Designing a nanobody against the acyl-CoA thioester hydrolase YbgC

The target is YbgC from Planctomycetota: MLSEHSTELRVRYDECDPMGLVHHSNYLRYMEIARTELFRASGGNYRDLEASGLFVVVVRIECNYRQPAKYDDLLTIHVQIDRVTEAKIEQSYRVERDGLSLLTAKITLAVINSAGRPQRIPDSLR

The starting nanobody, numbered sequentially along its chain, is: DVQLVESGGGLVQPGGSLRLSCVASGFYISQYDMGWVRQAPGKGLEWVSEILAVGLPFYADSVKGRFAISRDNAKNTLYLQMNRLKPEDTAVYYCARGEDITEDFEYAGQGTQVTVSS

Predicted starting complex, target first:
Amino acid sequence: MLSEHSTELRVRYDECDPMGLVHHSNYLRYMEIARTELFRASGGNYRDLEASGLFVVVVRIECNYRQPAKYDDLLTIHVQIDRVTEAKIEQSYRVERDGLSLLTAKITLAVINSAGRPQRIPDSLR
Amino acid sequence: DVQLVESGGGLVQPGGSLRLSCVASGFYISQYDMGWVRQAPGKGLEWVSEILAVGLPFYADSVKGRFAISRDNAKNTLYLQMNRLKPEDTAVYYCARGEDITEDFEYAGQGTQVTVSS
């Protein structure tokens, strides 16, 4: 499992308010894209994990919004795995535009099975 | 100040039960991931069970089905119900708070001894 990954994305028109500023909720989607690409870059496939009966769920998100992103900005989303415990994956995120930090976040992940029951973090996510 | 005080340990025969308690002060247990780790004589810390702030409980394979973690938020108290105890469960049990309760031992109590012996 790679410990970090960076993903670029372009802010779309429908992600912004009438002033062209990204709605705060869309940063969660950007971070989801980044952690999905981290898993892909590590040789993983989220669809295959789910087919095996394991589902990654978010149990905590903490965000610091520093400056807004705007329509048509090219963002770089950095994700880093800080820690993998028995029950949790702790991740740090930065959303940047031209090296300027727009948002920092911490996200805590857990795993459940198809019945919704908690599972320890599988080796494929370590 | 954050403080955790464990109790409920003791000497019990194999197959017996014990209920451990951990009273927390200085914070609300409902807002943190909390758990139990144990240390057998001459061994390192072993992760036993953890309950996340959102209420999801997790267990080590060696205790799954025999132990039950729970909390009473009104009493700010974490519990570990231990059933069908085995000699291998003999250890000092610690209550802990944190992102990694085996590594961030800074927020752990003083422990309670559990001894399973015939």
């Amino acid at each position: 499992m790679l410990s970090e990954h960076s993903t670029e994305l372009r802010v779309r028109y429908d992600e912004c308010d009438p002033m062209g500023l990204v709605h705060h909720s869309n940063y969660l989607r950007y971070m989801e894209i980044a952690r999905t690409e981290l898993f892909r870059a590590s040789g993983g496939n989220y669809r295959d994990l789910e087919a095996s009966g394991l589902f990654v769920v978010v149990v905590r998100i903490e965000c610091n919004y520093r400056q807004p992103a705007k329509y048509d900005d090219l963002l770089t989303i950095h994700v880093q795995i800080d820690r993998v415990t028995e029950a949790k994956i702790e991740q740090s995120y930065r959303v940047e535009r031209d090296g300027l930090s727009l948002l920092t976040a911490k996200i805590t992940l857990a795993v459940i099975n198809s019945a919704g029951r908690p599972q320890r973090i599988p080796d494929s996510l370590r | 100040d954050v403080q955790l005080v464990e109790s409920g340990g003791g000497l019990v025969q194999p197959g017996g039960s014990l209920r451990l308690s951990c009273v927390a002060s200085g914070f609300y247990i409902s807002q943190y991931d909390m758990g139990w780790v144990r240390q057998a004589p001459g061994k390192g810390l072993e992760w036993v069970s953890e309950i996340l702030a959102v209420g999801l409980p997790f267990y080590a394979d060696s205790v799954k089905g025999r132990f039950a973690i729970s909390r009473d938020n009104a009493k700010n108290t974490l519990y570990l119900q231990m059933n069908r105890l085995k000699p291998e469960d003999t250890a000092v049990y610690y209550c802990a708070r944190g992102e990694d309760i085996t590594e961030d031992f800074e927020y752990a109590g003083q422990g309670t001894q559990v001894t399973v012996s015939s």

All structures and outcomes described here are model predictions, not experimental findings.

1. The first candidate changes the binder by I29V and T102V, and predicted binding is improved. Neither position keeps steady contact with the target, before or after. One change trims a hydrophobic side chain and the other swaps a hydroxyl for a methyl, so the effect may lie within the nanobody itself. This candidate becomes the parent, the best design so far and the base for further changes.

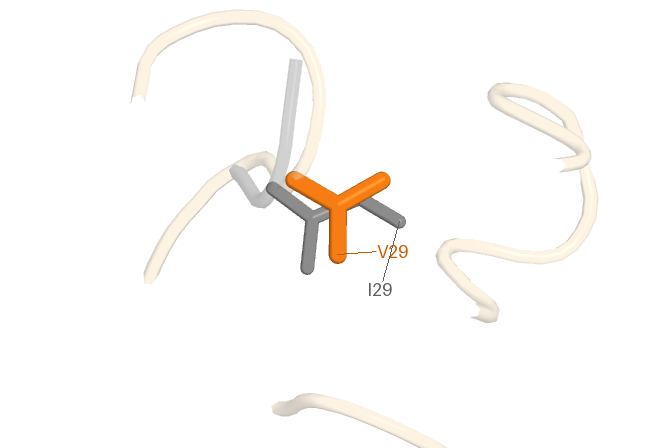
The binder's I29V change has no target residue near enough to draw; close-ups show the old side chain in gray, the new in orange and any target residues in blue. Dashes in these pictures mark polar contacts in a single prediction; some don't hold up in repeat predictions, and the text doesn't count them.

2. Adding M34I and P57A is predicted to strengthen binding. Binder position 34 has no lasting target contact with either side chain, and A57 only grazes target P118, as the proline did. Removing a proline frees the backbone, which might help neighboring residues settle, but the contacts do not reveal which change matters. Both are carried into the new parent.

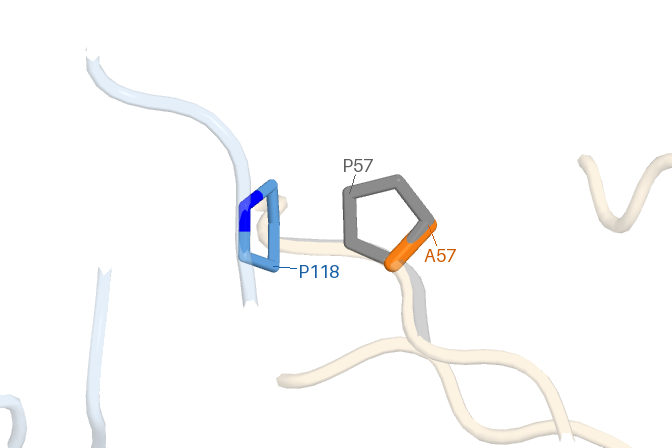
The binder's P57A change is shown beside target P118.

3. With D100R and D104K, predicted binding is greatly reduced. In the parent, binder D100 rests against target R83 and T85, and binder D104 forms a salt bridge with that same arginine. The new K104 loses the contact, while R100 puts a positive charge beside target R83. Trading attraction for repulsion is the likely problem. Elsewhere, the bridge from binder D33 to target R60 also disappears. The parent is kept.

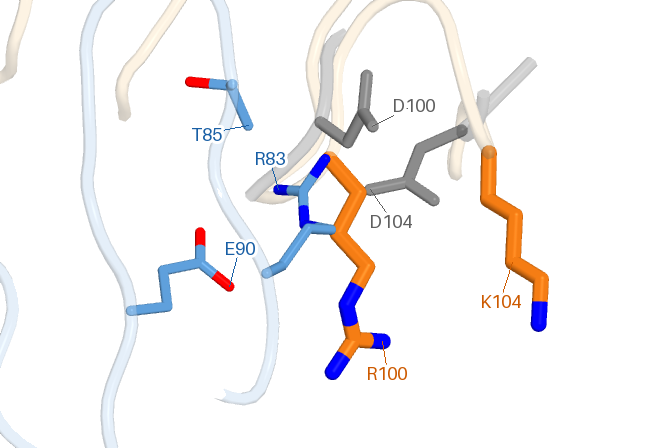
Binder changes D100R and D104K appear with target R83, T85 and E90.

4. The pair V54T and F58K is predicted to be severely damaging. In the parent, V54 lies against target V59, and F58 covers target A87, P118 and Q119. The candidate cannot be placed reliably on the target, so its contacts are unknown. Both changes bring polar groups to largely nonpolar contacts, where shedding water would probably be costly. Neither is retained.

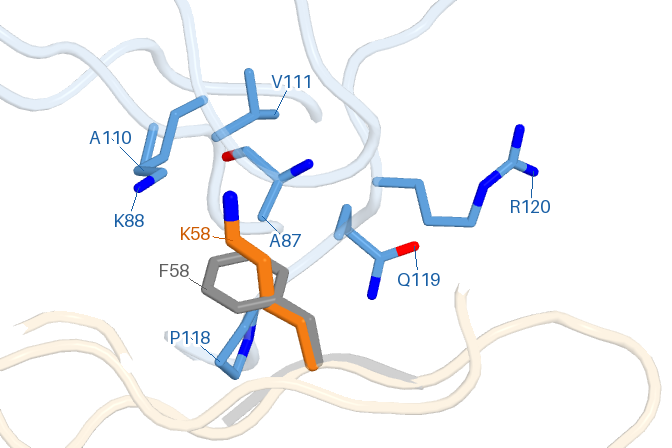
F58K is overlaid on the parent's pose, near target residues including A87, P118 and Q119.

5. Together, F58I and E103W are predicted to weaken binding. Binder I58 still meets target P118 and Q119, but touches target R120 in place of A87. Binder L52 loses its packing on target V59 and K88, and binder D33 loses its bridge to target R60. A branched side chain may seat the nanobody differently from a flat ring. Binder position 103 has no steady contact either way, though it could share the blame. The parent stays.

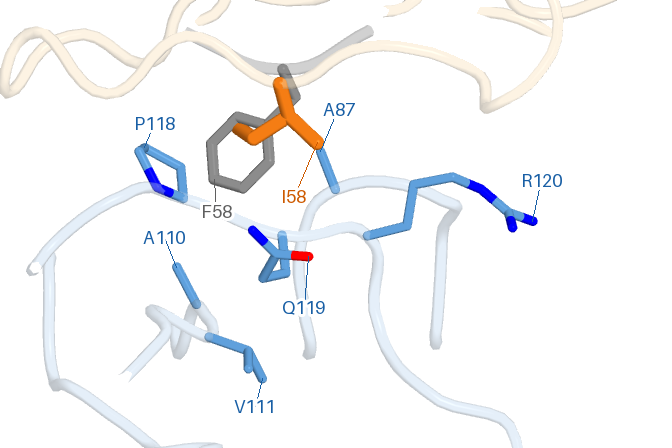
The binder's F58I change is shown with target A87, A110, V111, P118, Q119 and R120.

6. Combining I34M, A57P and D104E sharply reduces predicted binding. The first two changes undo candidate 2, with the restored proline lying against target P118. Binder E104 still forms a salt bridge with target R83, so the contacts offer little explanation. The reversions, the extra length of glutamate, or both may be responsible, and all are discarded.

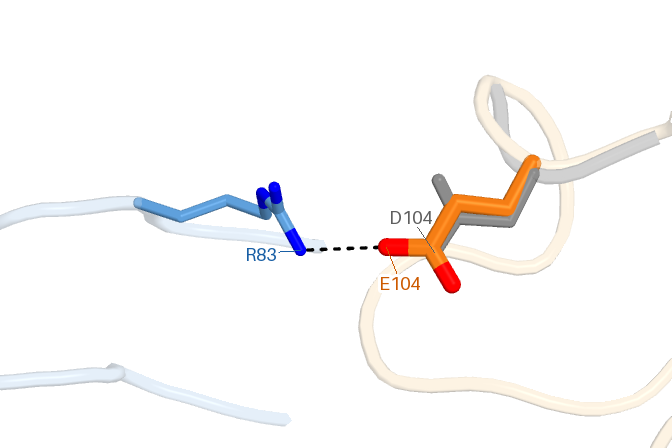
The binder's D104E change is shown next to target R83.

7. L52E with F58M is predicted to weaken binding greatly. The parent's L52 sits against target V59 and K88, and its F58 against target A87, P118 and Q119. No dependable pose emerges for the candidate. Although glutamate can pair with lysine, this one would also face a valine, and binder D33 and E50 already pair with target K88. A poorly accommodated charge and the missing aromatic ring are both plausible causes. The parent is unchanged.

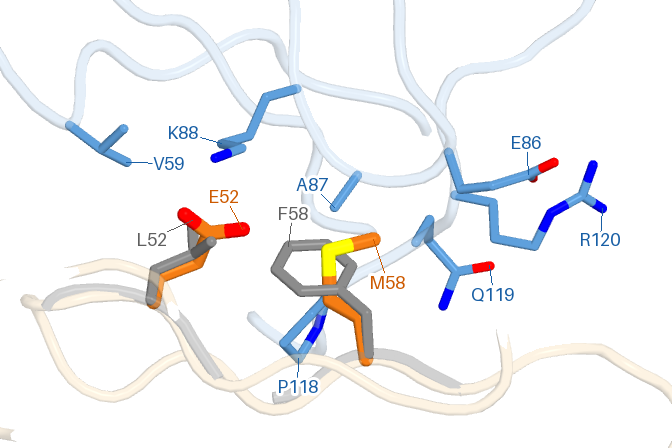
F58M and L52E are overlaid on the parent's pose, with target residues including V59, A87, K88 and P118.

8. When L52W, V54F and D100Y are made together, predicted binding is much reduced. The model finds no convincing placement for this candidate. The parent's L52 and V54 both touch target V59, so large rings at both positions may crowd that spot. D100Y also removes a negative charge beside target R83. None of these changes is carried forward.

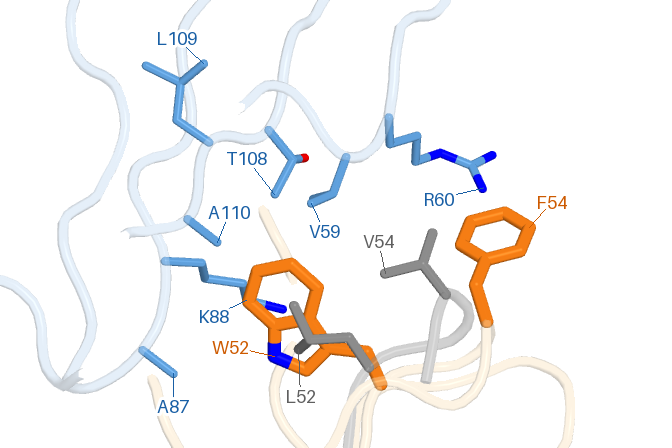
Binder changes L52W and V54F appear among target residues including V59, R60, K88 and A110.

9. The set D33E, F58M and D104Y is predicted to be highly damaging. The candidate's pose is uncertain, so only the parent offers clues. There, binder D33 bridges to target R60 and K88, an arrangement that a longer acid might upset. The other changes remove the ring lying on target P118 and an acid paired with target R83. Their effects cannot be separated, and the parent remains.

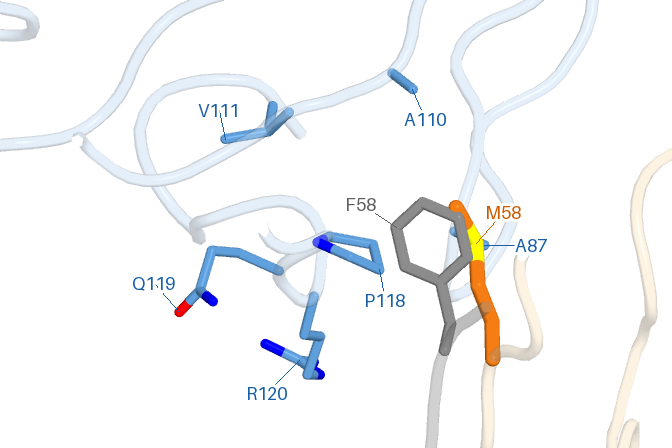
The binder's F58M change is shown with target A87, P118, Q119 and their neighbors.

10. Predicted binding is strongly reduced by F58L and D104Y. Binder L58 touches the same target residues as the phenylalanine did, while Y104 rests on target R83 without a salt bridge. Binder L52 also loses its packing on target V59, and binder E99 its backbone hydrogen bond to target K88. The missing charge pair is a reasonable suspect, although leucine may also fill its site less well. The candidate is dropped.

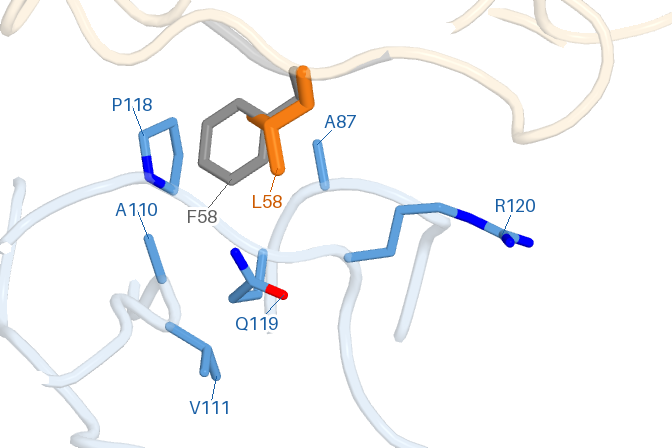
The binder's F58L change appears with target A87, A110, V111, P118, Q119 and R120.

11. Introducing L52F and A57P is predicted to weaken binding considerably. Binder F52 keeps leucine's contacts with target V59 and K88 and also reaches target A87, while the proline only brushes target P118. However, target K88 loses its packing with binder D33 and its backbone hydrogen bond with binder G98. The larger ring may disturb the groups around this lysine, though the proline could contribute too. The parent is retained.

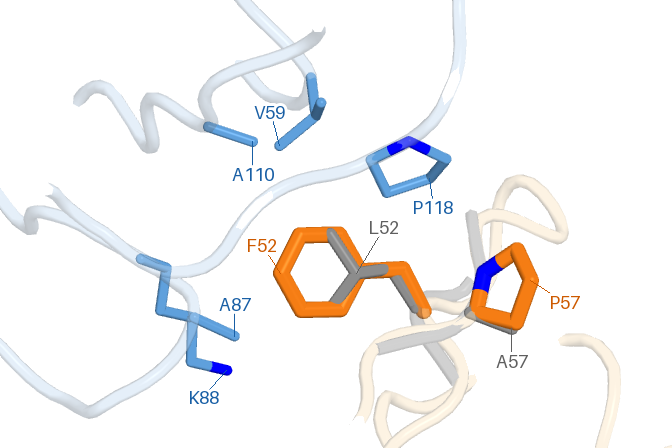
Binder changes L52F and A57P are shown with target V59, A87, K88, A110 and P118.

12. This candidate carries L52V, A57R and Y59H, and its predicted binding is greatly reduced. The shorter V52 still meets target K88 but no longer packs against target V59, where binder A53 takes over from V54. Binder positions 57 and 59 remain at the fringe, skimming target P118 and R120 respectively. The shift suggests that leucine's reach matters, although that change is not tested alone. The parent stands.

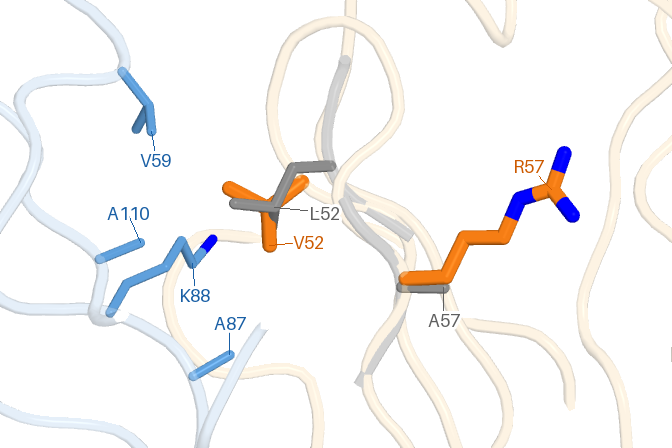
Binder changes L52V and A57R appear with target V59, A87, K88 and A110.

13. Making I34M and V102T is predicted to be damaging. Each restores a starting residue, and neither position has a steady target contact in either form. Binder D33 is no longer close to the like charge of target E90, which would not account for a loss. The result suggests that at least one of binder I34 and V102 helps indirectly, and both stay in the parent.

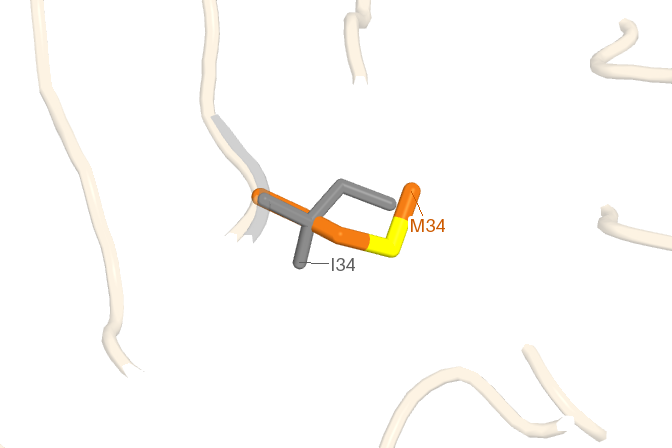
The binder's I34M change is shown, with no target residue close enough to include.

14. L52E and E99Q together reduce predicted binding by a wide margin. The parent's E99 forms a salt bridge with target R83 and a backbone hydrogen bond with target K88, but also lies near the negative target E90. Glutamine would ease that repulsion at the price of the bridge, while L52E again puts charge at a hydrophobic contact. Without a trustworthy pose, these remain inferences. Neither change is kept.

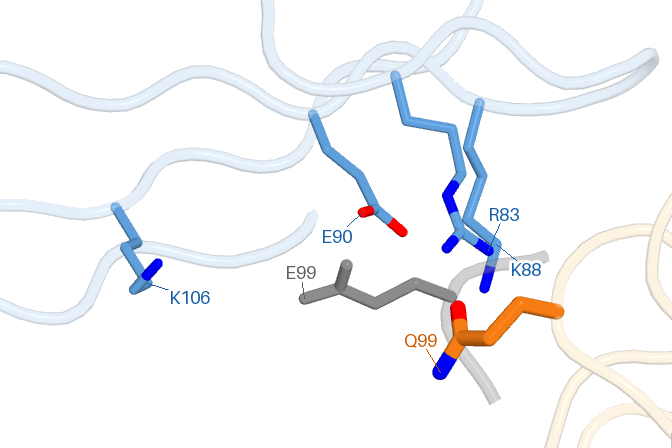
The binder's E99Q change is shown with target R83, K88, E90 and K106.

15. The combination of L52E, F58Y and D100F is predicted to be very damaging. Like the other candidates containing L52E, it has no reliable pose. That pattern casts suspicion on a charge beside target V59, but L52E always comes with other changes. Here they add a hydroxyl to the ring over target P118 and remove an acid near target R83, so tyrosine cannot be judged separately. The parent carries on.

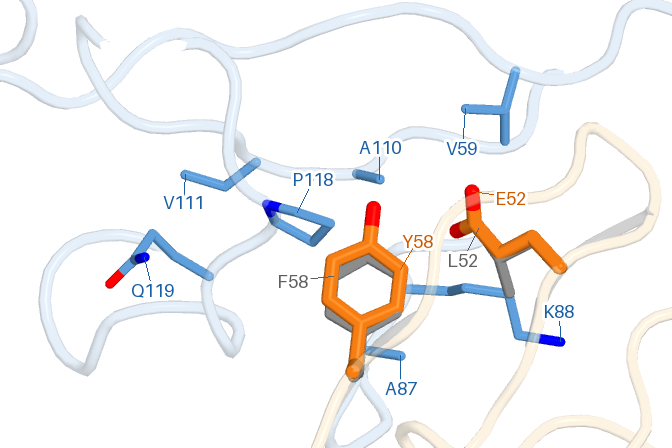
F58Y and L52E are overlaid on the parent's pose, near target residues including V59, K88, P118 and Q119.

16. D33Q, L56K and D104W are predicted to weaken binding severely. The model cannot settle on a placement. The changes remove acids that pair with target R60, K88 and R83 in the parent, and replace a leucine on target P118 with lysine. Each makes the binder more positive, which probably suits this basic surface poorly. All are set aside.

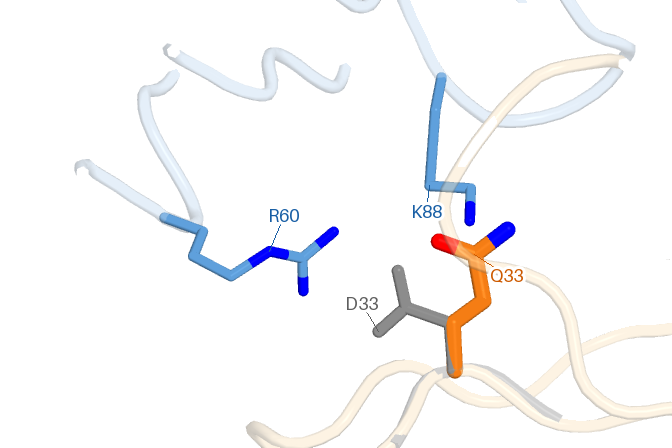
D33Q is overlaid on the parent's pose beside target R60 and K88.

17. With L52N and E99Q, predicted binding is heavily reduced. Binder N52 makes only glancing contact with target V59 and no longer lies against target K88. Binder Q99 keeps the backbone hydrogen bond to that lysine and touches target R83, but the salt bridge is gone. Binder D33 also loses its bridge to target R60. A new hydrogen bond from binder K64 to target Q119 apparently cannot compensate for the lost packing and charge pairing, and the parent is kept.

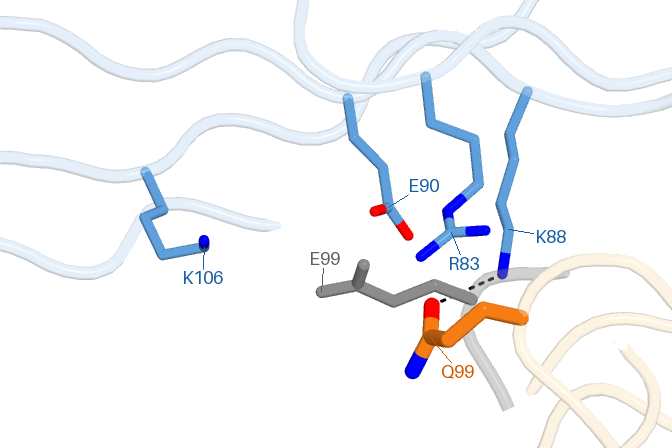
Target R83, K88, E90 and K106 are drawn around the binder's E99Q change.

18. The changes S30D, F105P and E106D are predicted to be advantageous. None of these binder positions holds a steady target contact, before or after, so there is no direct explanation. The added negative charge of D30 may complement the basic site from a distance, and P105 may stiffen the binder loop carrying E99, D100 and D104. The credit belongs to the set, which is carried forward.

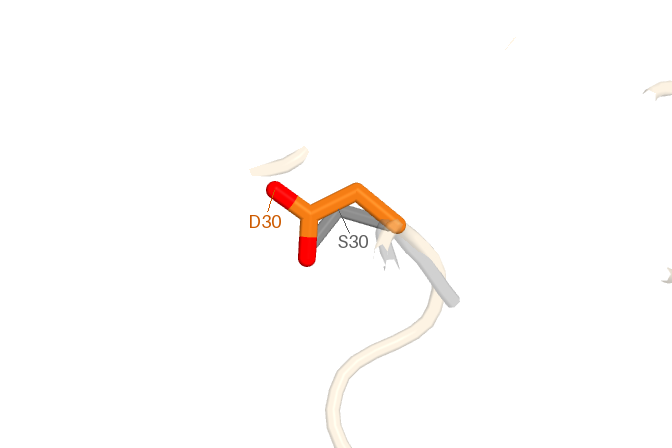
The binder's S30D change is shown, with no target residue within drawing range.

Candidate 18 is the best design overall, with predicted binding greatly improved over the start. It carries I29V, S30D, M34I, P57A, T102V, F105P and E106D, and its sequence is: DVQLVESGGGLVQPGGSLRLSCVASGFYVDQYDIGWVRQAPGKGLEWVSEILAVGLAFYADSVKGRFAISRDNAKNTLYLQMNRLKPEDTAVYYCARGEDIVEDPDYAGQGTQVTVSS

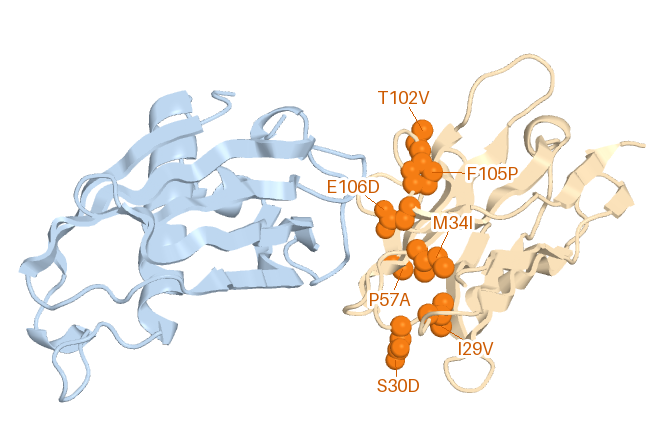
The whole final complex shows the target in pale blue and the binder in pale orange, with side chains that differ from the start as orange spheres.

Against this target, the predictions favor a binder that meets basic residues with acids. In the final model, binder D33 pairs with target R60 and K88, E50 with target K88, and D61 with target R120. Binder E99, D100 and D104 all form salt bridges with target R83, and E99 also reaches target K106. Backbone hydrogen bonds link binder G98 and E99 to target K88.

The predictions also favor hydrophobic side chains of the original sizes: binder L52 and V54 against target V59, L56 against target P118, and F58 across target A87, P118 and Q119. Binder W47 lies on target E86 and R120, although it, E50 and D61 are never varied.

Changes to avoid include reversing or removing the binder's interface acids, making position 52 polar, larger or smaller, and replacing F58. Every candidate that does so has weaker predicted binding, though always with several changes at once. The predicted gains come from preserving these contacts and adjusting positions that touch the target little or not at all.